Editing a minibinder against a Sutterella rhodanese domain-containing protein

The starting design is a helical minibinder of 73 residues that sits against a rhodanese domain-containing protein from Sutterella, possibly one domain of it. All structures here are predicted, and every outcome is computed from them rather than measured.

Target sequence: MPAMPLFISVSEAASLPNRCFIDVRSRVVHGWDALGAYSKGHIAGAQFLAFDRVFARDPIFELGRHPWPDRRTVAAHLLGVLGPAGNALSRVIFYDDGGMNFAARAALCARWAGFTNAQILDGGLSAWARCGLPLDEGAPVAADHPAVERVNDFLRQTIAGAVPQMLGKAAFFNAVKQDDRLVIDGRPRERFAGRTETLDARPGHVPGAVNRPATENLDADGSLKSREALRREWGAVIGRRDPRSIVQMCGSGVAACLNAAALDTAGILPIAEAVLYPGSWSQWAADSNLPAEIGCRDTAE

Starting binder: SKAEENLKKAEELSKKFEEAVKNGDKDAEKVLYLVAVALYKAPPEQAKKFLEKFLKEIEKYSPKLKFMFEQYI

Modelled complex:
Amino acid sequence: MPAMPLFISVSEAASLPNRCFIDVRSRVVHGWDALGAYSKGHIAGAQFLAFDRVFARDPIFELGRHPWPDRRTVAAHLLGVLGPAGNALSRVIFYDDGGMNFAARAALCARWAGFTNAQILDGGLSAWARCGLPLDEGAPVAADHPAVERVNDFLRQTIAGAVPQMLGKAAFFNAVKQDDRLVIDGRPRERFAGRTETLDARPGHVPGAVNRPATENLDADGSLKSREALRREWGAVIGRRDPRSIVQMCGSGVAACLNAAALDTAGILPIAEAVLYPGSWSQWAADSNLPAEIGCRDTAE
Amino acid sequence: SKAEENLKKAEELSKKFEEAVKNGDKDAEKVLYLVAVALYKAPPEQAKKFLEKFLKEIEKYSPKLKFMFEQYI
Repeated sequence: MPAMPLFISVSEAASLPNRCFIDVRSRVVHGWDALGAYSKGHIAGAQFLAFDRVFARDPIFELGRHPWPDRRTVAAHLLGVLGPAGNALSRVIFYDDGGMNFAARAALCARWAGFTNAQILDGGLSAWARCGLPLDEGAPVAADHPAVERVNDFLRQTIAGAVPQMLGKAAFFNAVKQDDRLVIDGRPRERFAGRTETLDARPGHVPGAVNRPATENLDADGSLKSREALRREWGAVIGRRDPRSIVQMCGSGVAACLNAAALDTAGILPIAEAVLYPGSWSQWAADSNLPAEIGCRDTAE
Repeated sequence: SKAEENLKKAEELSKKFEEAVKNGDKDAEKVLYLVAVALYKAPPEQAKKFLEKFLKEIEKYSPKLKFMFEQYI
């Protein structure tokens, strides 16, 4: 069965009779009051999942700021918010403010966990509200904890989905050392360039990396660029390199998910063939033995 | 104090950002980053108030610019 598209428009999503909107708004720095933001306003009927608890793990012992989650953790939380009728085919639509980094990470984690119809709301809450579509206020409805047997059955009946292969630090270091991968860094241009650093241990980027800020996939109104624009721009970034050689990274493996989703949507690299380094700059920079470069580089040449 | 100087700098830079956006200046993202750096060094409660107002103002120009700024904060 062909996979459902990763992105869904506000107009299409609003017209669906059976779908589950999930608010996964977050920030690059831990501790942002996501629950407070949800309570002040969210898509009508949307559920809430705390991004840092479900689609990441605790950032301990040099794992980076958003280590990739356990498959069981993702499955249990999604089954919980979907309720007893929830299954691998449930239409789950993740949204954030509209930058789509967090929604993309959530959607890829969900597909990896076995939810093959997980999608990203194009333009997120910003686009939904701009269309005048219904919002709700208030605390989220408490999700049930699904029975252990239900989660076990789900994991047994689903194979880890067609999602990016993930590299650990050692495998990624070897890829950089051998210079046989095209490393794409999805961080904002000023952080990549290393002009100052307020978030991670050291300024700069992985040697040889090429910068494609994840926000460059968006038009001015925050919606995803057309397939034609994405193909043209990514074509320039990749140059003559094989798209299958790409390793996607960013600060902590969140923005990299939007870049991977954009390549899939552009028809350049299916999500099943994508490769991520989730530890990203936050993990790399913390190891003082690893090299760093300063300055801009926005094409592979 | 130096913290209060950074809040004042953030205010100055926000005006520079507005000019850059209106003129189509490619350096608008760089100015947004400098606002973020100044706010990081500013008094926390005043920085929070400034940020709430500034995010609303950025969005009026472009949701993309707001999302870009949010990646710096």

The binder's helix 4 makes most of the contact: K64 forms a salt bridge with target E216, F67 lies on target D97, G98 and G99, and Y72 rests against target P188, E190 and R191. From helix 2, Y33 and Y40 reach target T196 and T198. Each mutant is made from the incumbent, the best design so far, and edits always name binder residues.

Q: What does E29D + M68S + Q71H + Y72E do?

A: Computed binding goes down sharply. The shorter D29 loses a salt bridge to target R189, and S68 only grazes target T215. H71 hydrogen-bonds to target N101, but E72 keeps only target P188 from the tyrosine's broad footprint. Losing that ring may matter, though the edits cannot be separated.

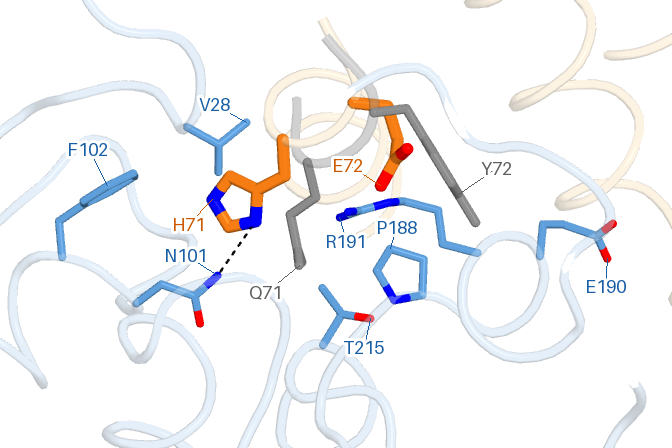
Q71H and Y72E near target N101, P188, E190 and R191, with old side chains gray, new ones orange and target residues blue. In every panel, a dashed line is a polar contact in that particular model; the discussion ignores those that don't recur across predictions.

Q: How does E70L + I73V fare?

A: It is predicted to improve binding, and both edits are carried forward. E70 paired with target R27 but also sat near the like charge of target D97. Leucine lies against that arginine, so relief from repulsion may outweigh the lost salt bridge. Position 73, in the terminal loop, just brushes target V28 and V29 either way.

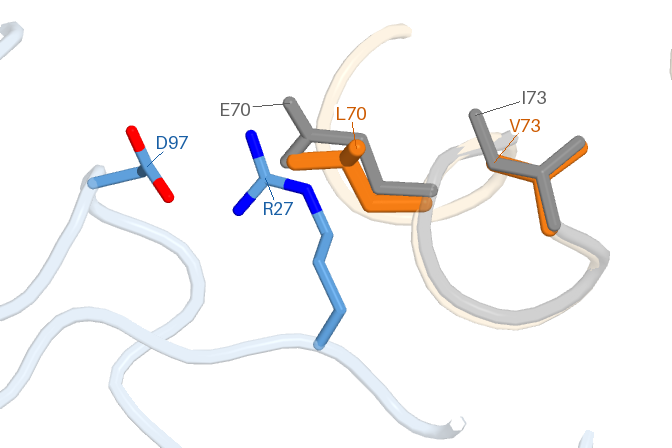
E70L and I73V, with target R27 and D97.

Q: What follows from L70W + Y72W?

A: A large predicted loss. W70 spreads over target R27 and D97, but W72 holds only target P188, losing the hydrogen bond to the target's E190 backbone. The binder's K64 salt bridge also breaks, suggesting that the bulkier rings displace helix 4.

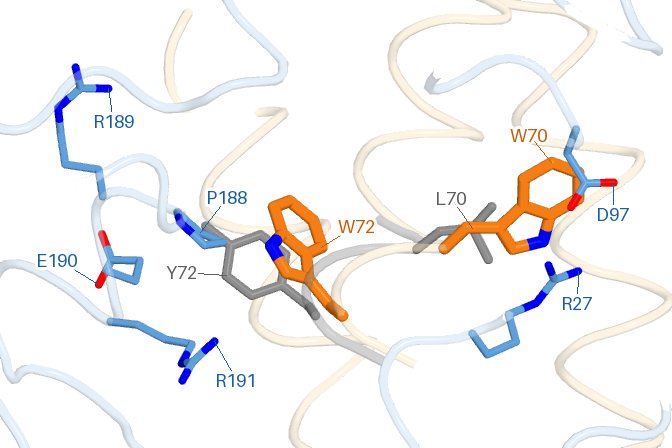
L70W and Y72W beside target R27, D97, P188, E190 and R191.

Q: And V37F + V73R?

A: This mutant ranks far lower. F37, on helix 2, gains contact with target T198, while R73 remains peripheral. Elsewhere, binder K64 loses its salt bridge and binder Y72 its bond to target E190. The added bulk may shift the fit.

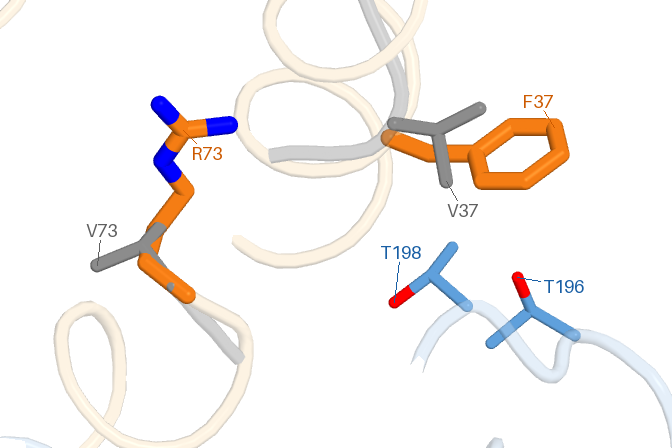
V37F and V73R, with target T196 and T198.

Q: Where does Y33A + V37Q + Y40S + M68L land?

A: It is superior by the score and becomes the incumbent, joining E70L + I73V. Though much smaller, A33 still meets target E190 and T196, and S40 still meets target T198. Q37 skims that same target loop, and L68 retains target T215. Binder K30 now reaches target E190, and binder Y72 trades a backbone hydrogen bond to target R191 for one to T198. A slimmer helix 2 may settle more comfortably, but no edit is isolated.

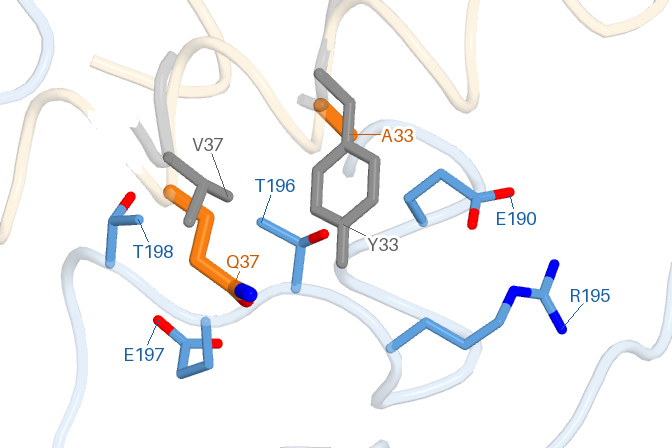
Y33A and V37Q facing target E190 and R195 through T198.

Q: What is the effect of K30E + A36Y + K64W + Q71A?

A: The mutant is predicted to impair binding severely. Y36 gains a hydrogen bond to target T198, but E30 puts a negative charge near target E190. W64 cannot pair with target E216, and A71 gives up the hydrogen bond that Q71 now makes to target N101. The poorer match of charges is a plausible cause.

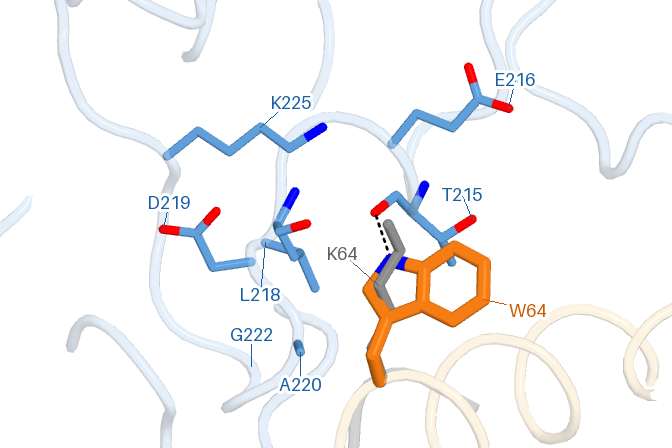
K64W among target T215, E216, L218 and A220.

Q: What about A33I + E59S + L70M + Y72W?

A: It is far inferior by the score. I33 keeps alanine's partners, M70 adds target D97, and S59, on helix 3, loses target S126. This time W72 covers the same residues as tyrosine, yet it again lacks the bond to the target's E190 backbone. That may reflect a need for tyrosine's hydroxyl.

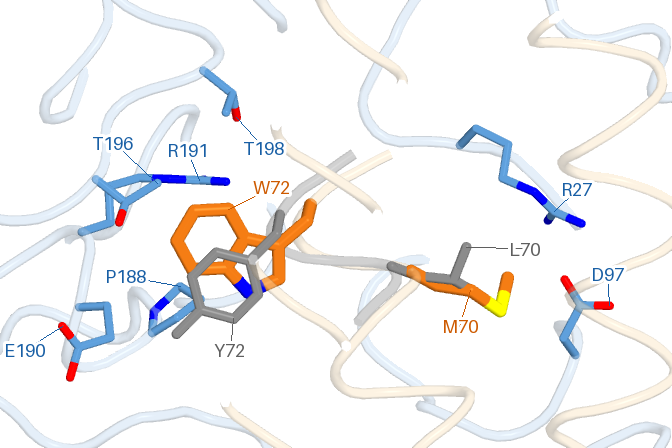
L70M and Y72W near target R27, D97, P188, E190 and T198.

Q: How does E29P + E59R compare?

A: Computed binding is essentially unchanged, so the incumbent stays. E29 was by now only skirting target R189 and its neighbors, and P29 has no lasting contact. R59 drops the hydrogen bond to target S126, which therefore seems dispensable.

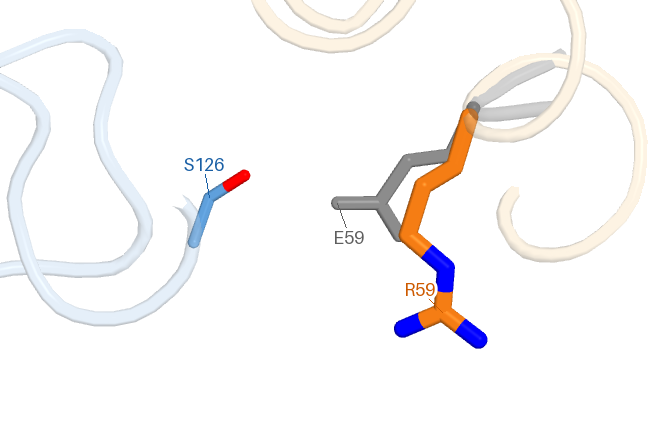
E59R beside target S126.

Q: What happens with K66Q + L68G?

A: The mutant ranks about level and is not kept. Position 66 has no stable partner before or after. Glycine gives up most of leucine's contact with target T215, while binder E29 regains its salt bridge to target R189. Either that compensates or side chain 68 contributes little.

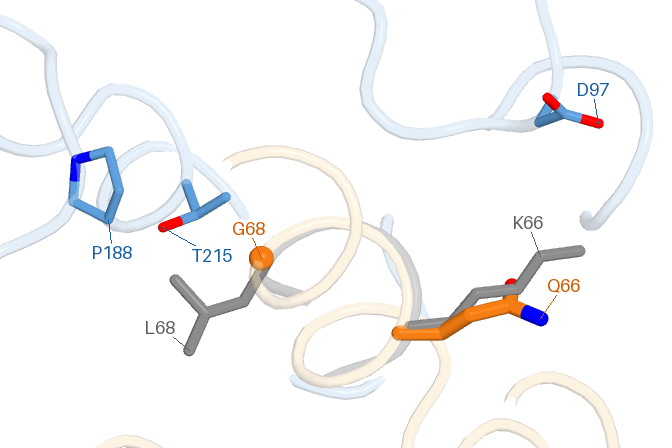
K66Q and L68G, with target D97, P188 and T215.

Q: What comes of A36Q + F67L?

A: Computed binding falls steeply. Q36 adds a hydrogen bond to target T198. F67 covered target D97, G98, G99 and G222, whereas L67 reaches only G98 and G99, and the binder's K64 salt bridge disappears. Glycines leave backbone exposed, and a flat ring probably covers it better than a branched chain.

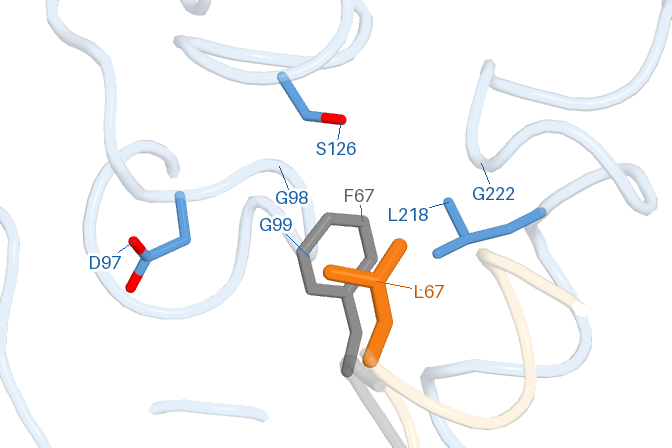
F67L against target D97, G98, G99 and G222.

Q: Does N23K + A36G + Q37V + K56P change the ranking?

A: There is no appreciable predicted change, and the incumbent remains. Positions 23 and 56 make no persistent target contact with either residue. G36 loses a faint touch on target T198, while V37 rests on target T196 as binder A33 leaves it. These seem to be minor exchanges.

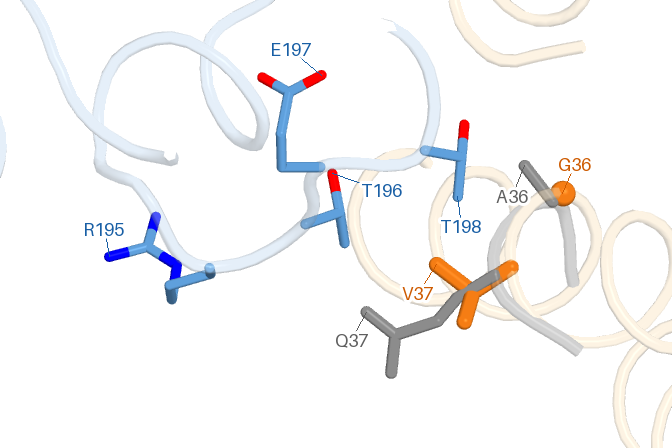
A36G and Q37V along target R195 through T198.

Q: How does E59R + L68F do?

A: The result is a predicted loss. F68 contacts target P188 instead of T215, while binder K64 and Q71 lose their bonds to target E216 and N101. Since R59 was tolerated earlier, the likelier cause is the ring at 68 crowding its neighbors.

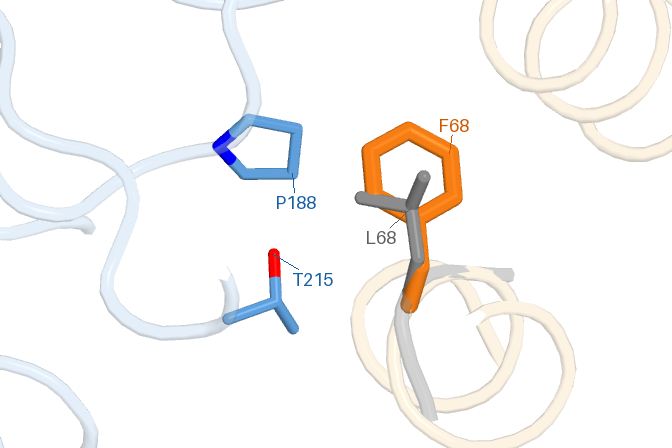
L68F with target P188 and T215.

Q: And A33H + P63N + F67T + L68W?

A: It ranks much lower, and the prediction cannot place the binder reliably. The edits remove the ring over the target's glycines, replace the proline against target D221, and enlarge positions 33 and 68. With the placement uncertain, contacts cannot explain the result.

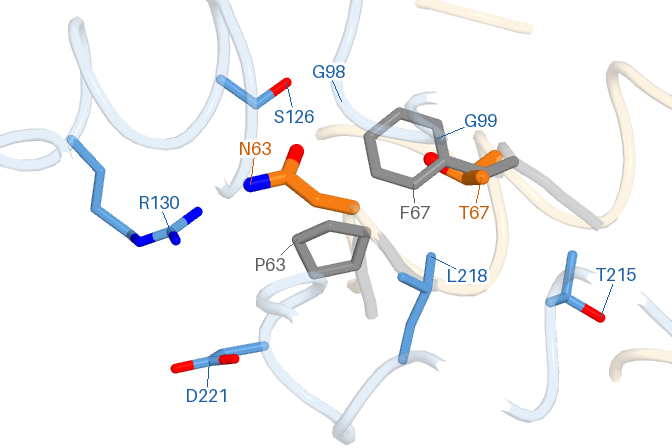
P63N and F67T, with target G98, G99 and D221.

Q: What does E29Q + K64L + Q71D + Y72L give?

A: Computed binding goes down. Q29 stays marginal, and D71 preserves the hydrogen bond to target N101. L64 keeps its backbone bond to target A220 but loses the salt bridge, and L72 lets go of target E190 and T196. Greasy side chains seem unable to replace these polar links.

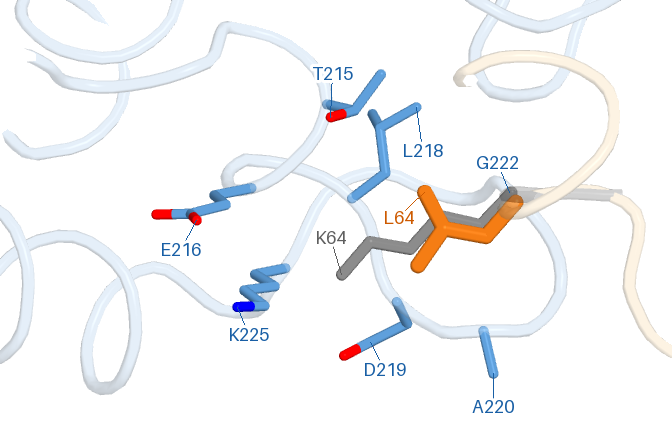
K64L near target T215, E216, L218 and A220.

Q: How does A33Y + P63A + F67A + L68F turn out?

A: It is inferior by the score. Y33 meets the same target residues as alanine, and A63 adds a backbone bond to target A220. A67 leaves the glycine patch almost bare, F68 hardly reaches target P188 or T215, and binder K64 loses its salt bridge. The missing ring at 67 probably contributes.

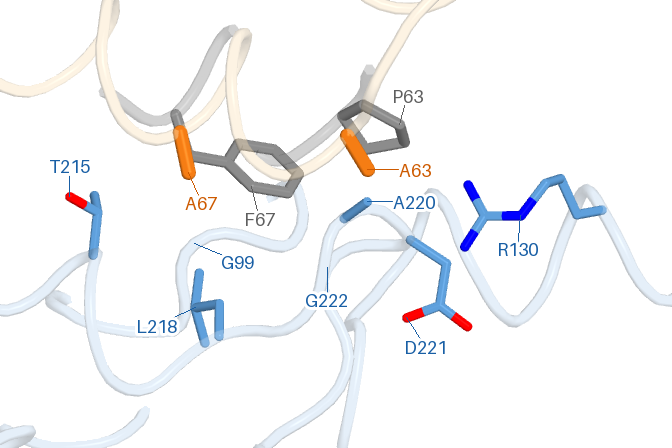
P63A and F67A near target G99, A220, D221 and G222.

The best design overall carries Y33A + V37Q + Y40S + M68L + E70L + I73V. It ranks far higher than the start, and its interface is predicted with confidence.

Final binder: SKAEENLKKAEELSKKFEEAVKNGDKDAEKVLALVAQALSKAPPEQAKKFLEKFLKEIEKYSPKLKFLFLQYV

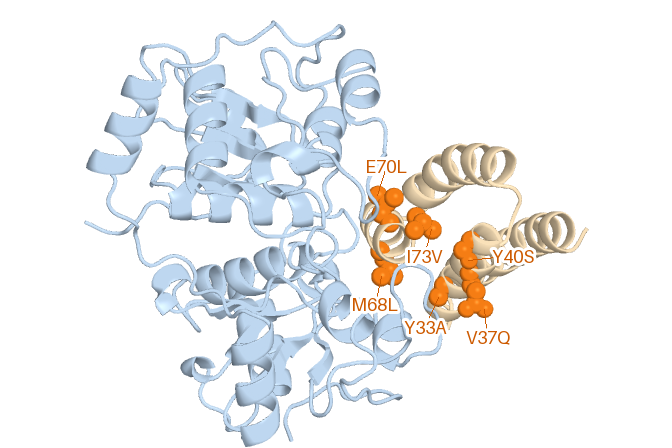
The final complex, with the target pale blue, the binder pale orange and side chains that differ from the start as orange spheres.

The predictions favor an interface carried by helix 4. It has lysine at binder position 64 to pair with target E216, phenylalanine at 67 over the target's glycines, and tyrosine at 72 to cover target P188 and R191 and bond to the E190 backbone. Every mutant replacing one of these ranks lower, although always alongside other edits. The best design also has a polar glutamine at 71 facing target N101, and an uncharged leucine at 70 against target R27 and near D97.

On helix 2, the predictions lean toward small side chains at 33, 36 and 40, beside the target's T196 to T198 loop. Binder positions 23, 29, 56, 59 and 66 appear tolerant. They argue against aromatic bulk at binder positions 37 and 68, tryptophan at 72, an acid at 30 next to target E190, and any new contact gained at the expense of the binder's K64 salt bridge.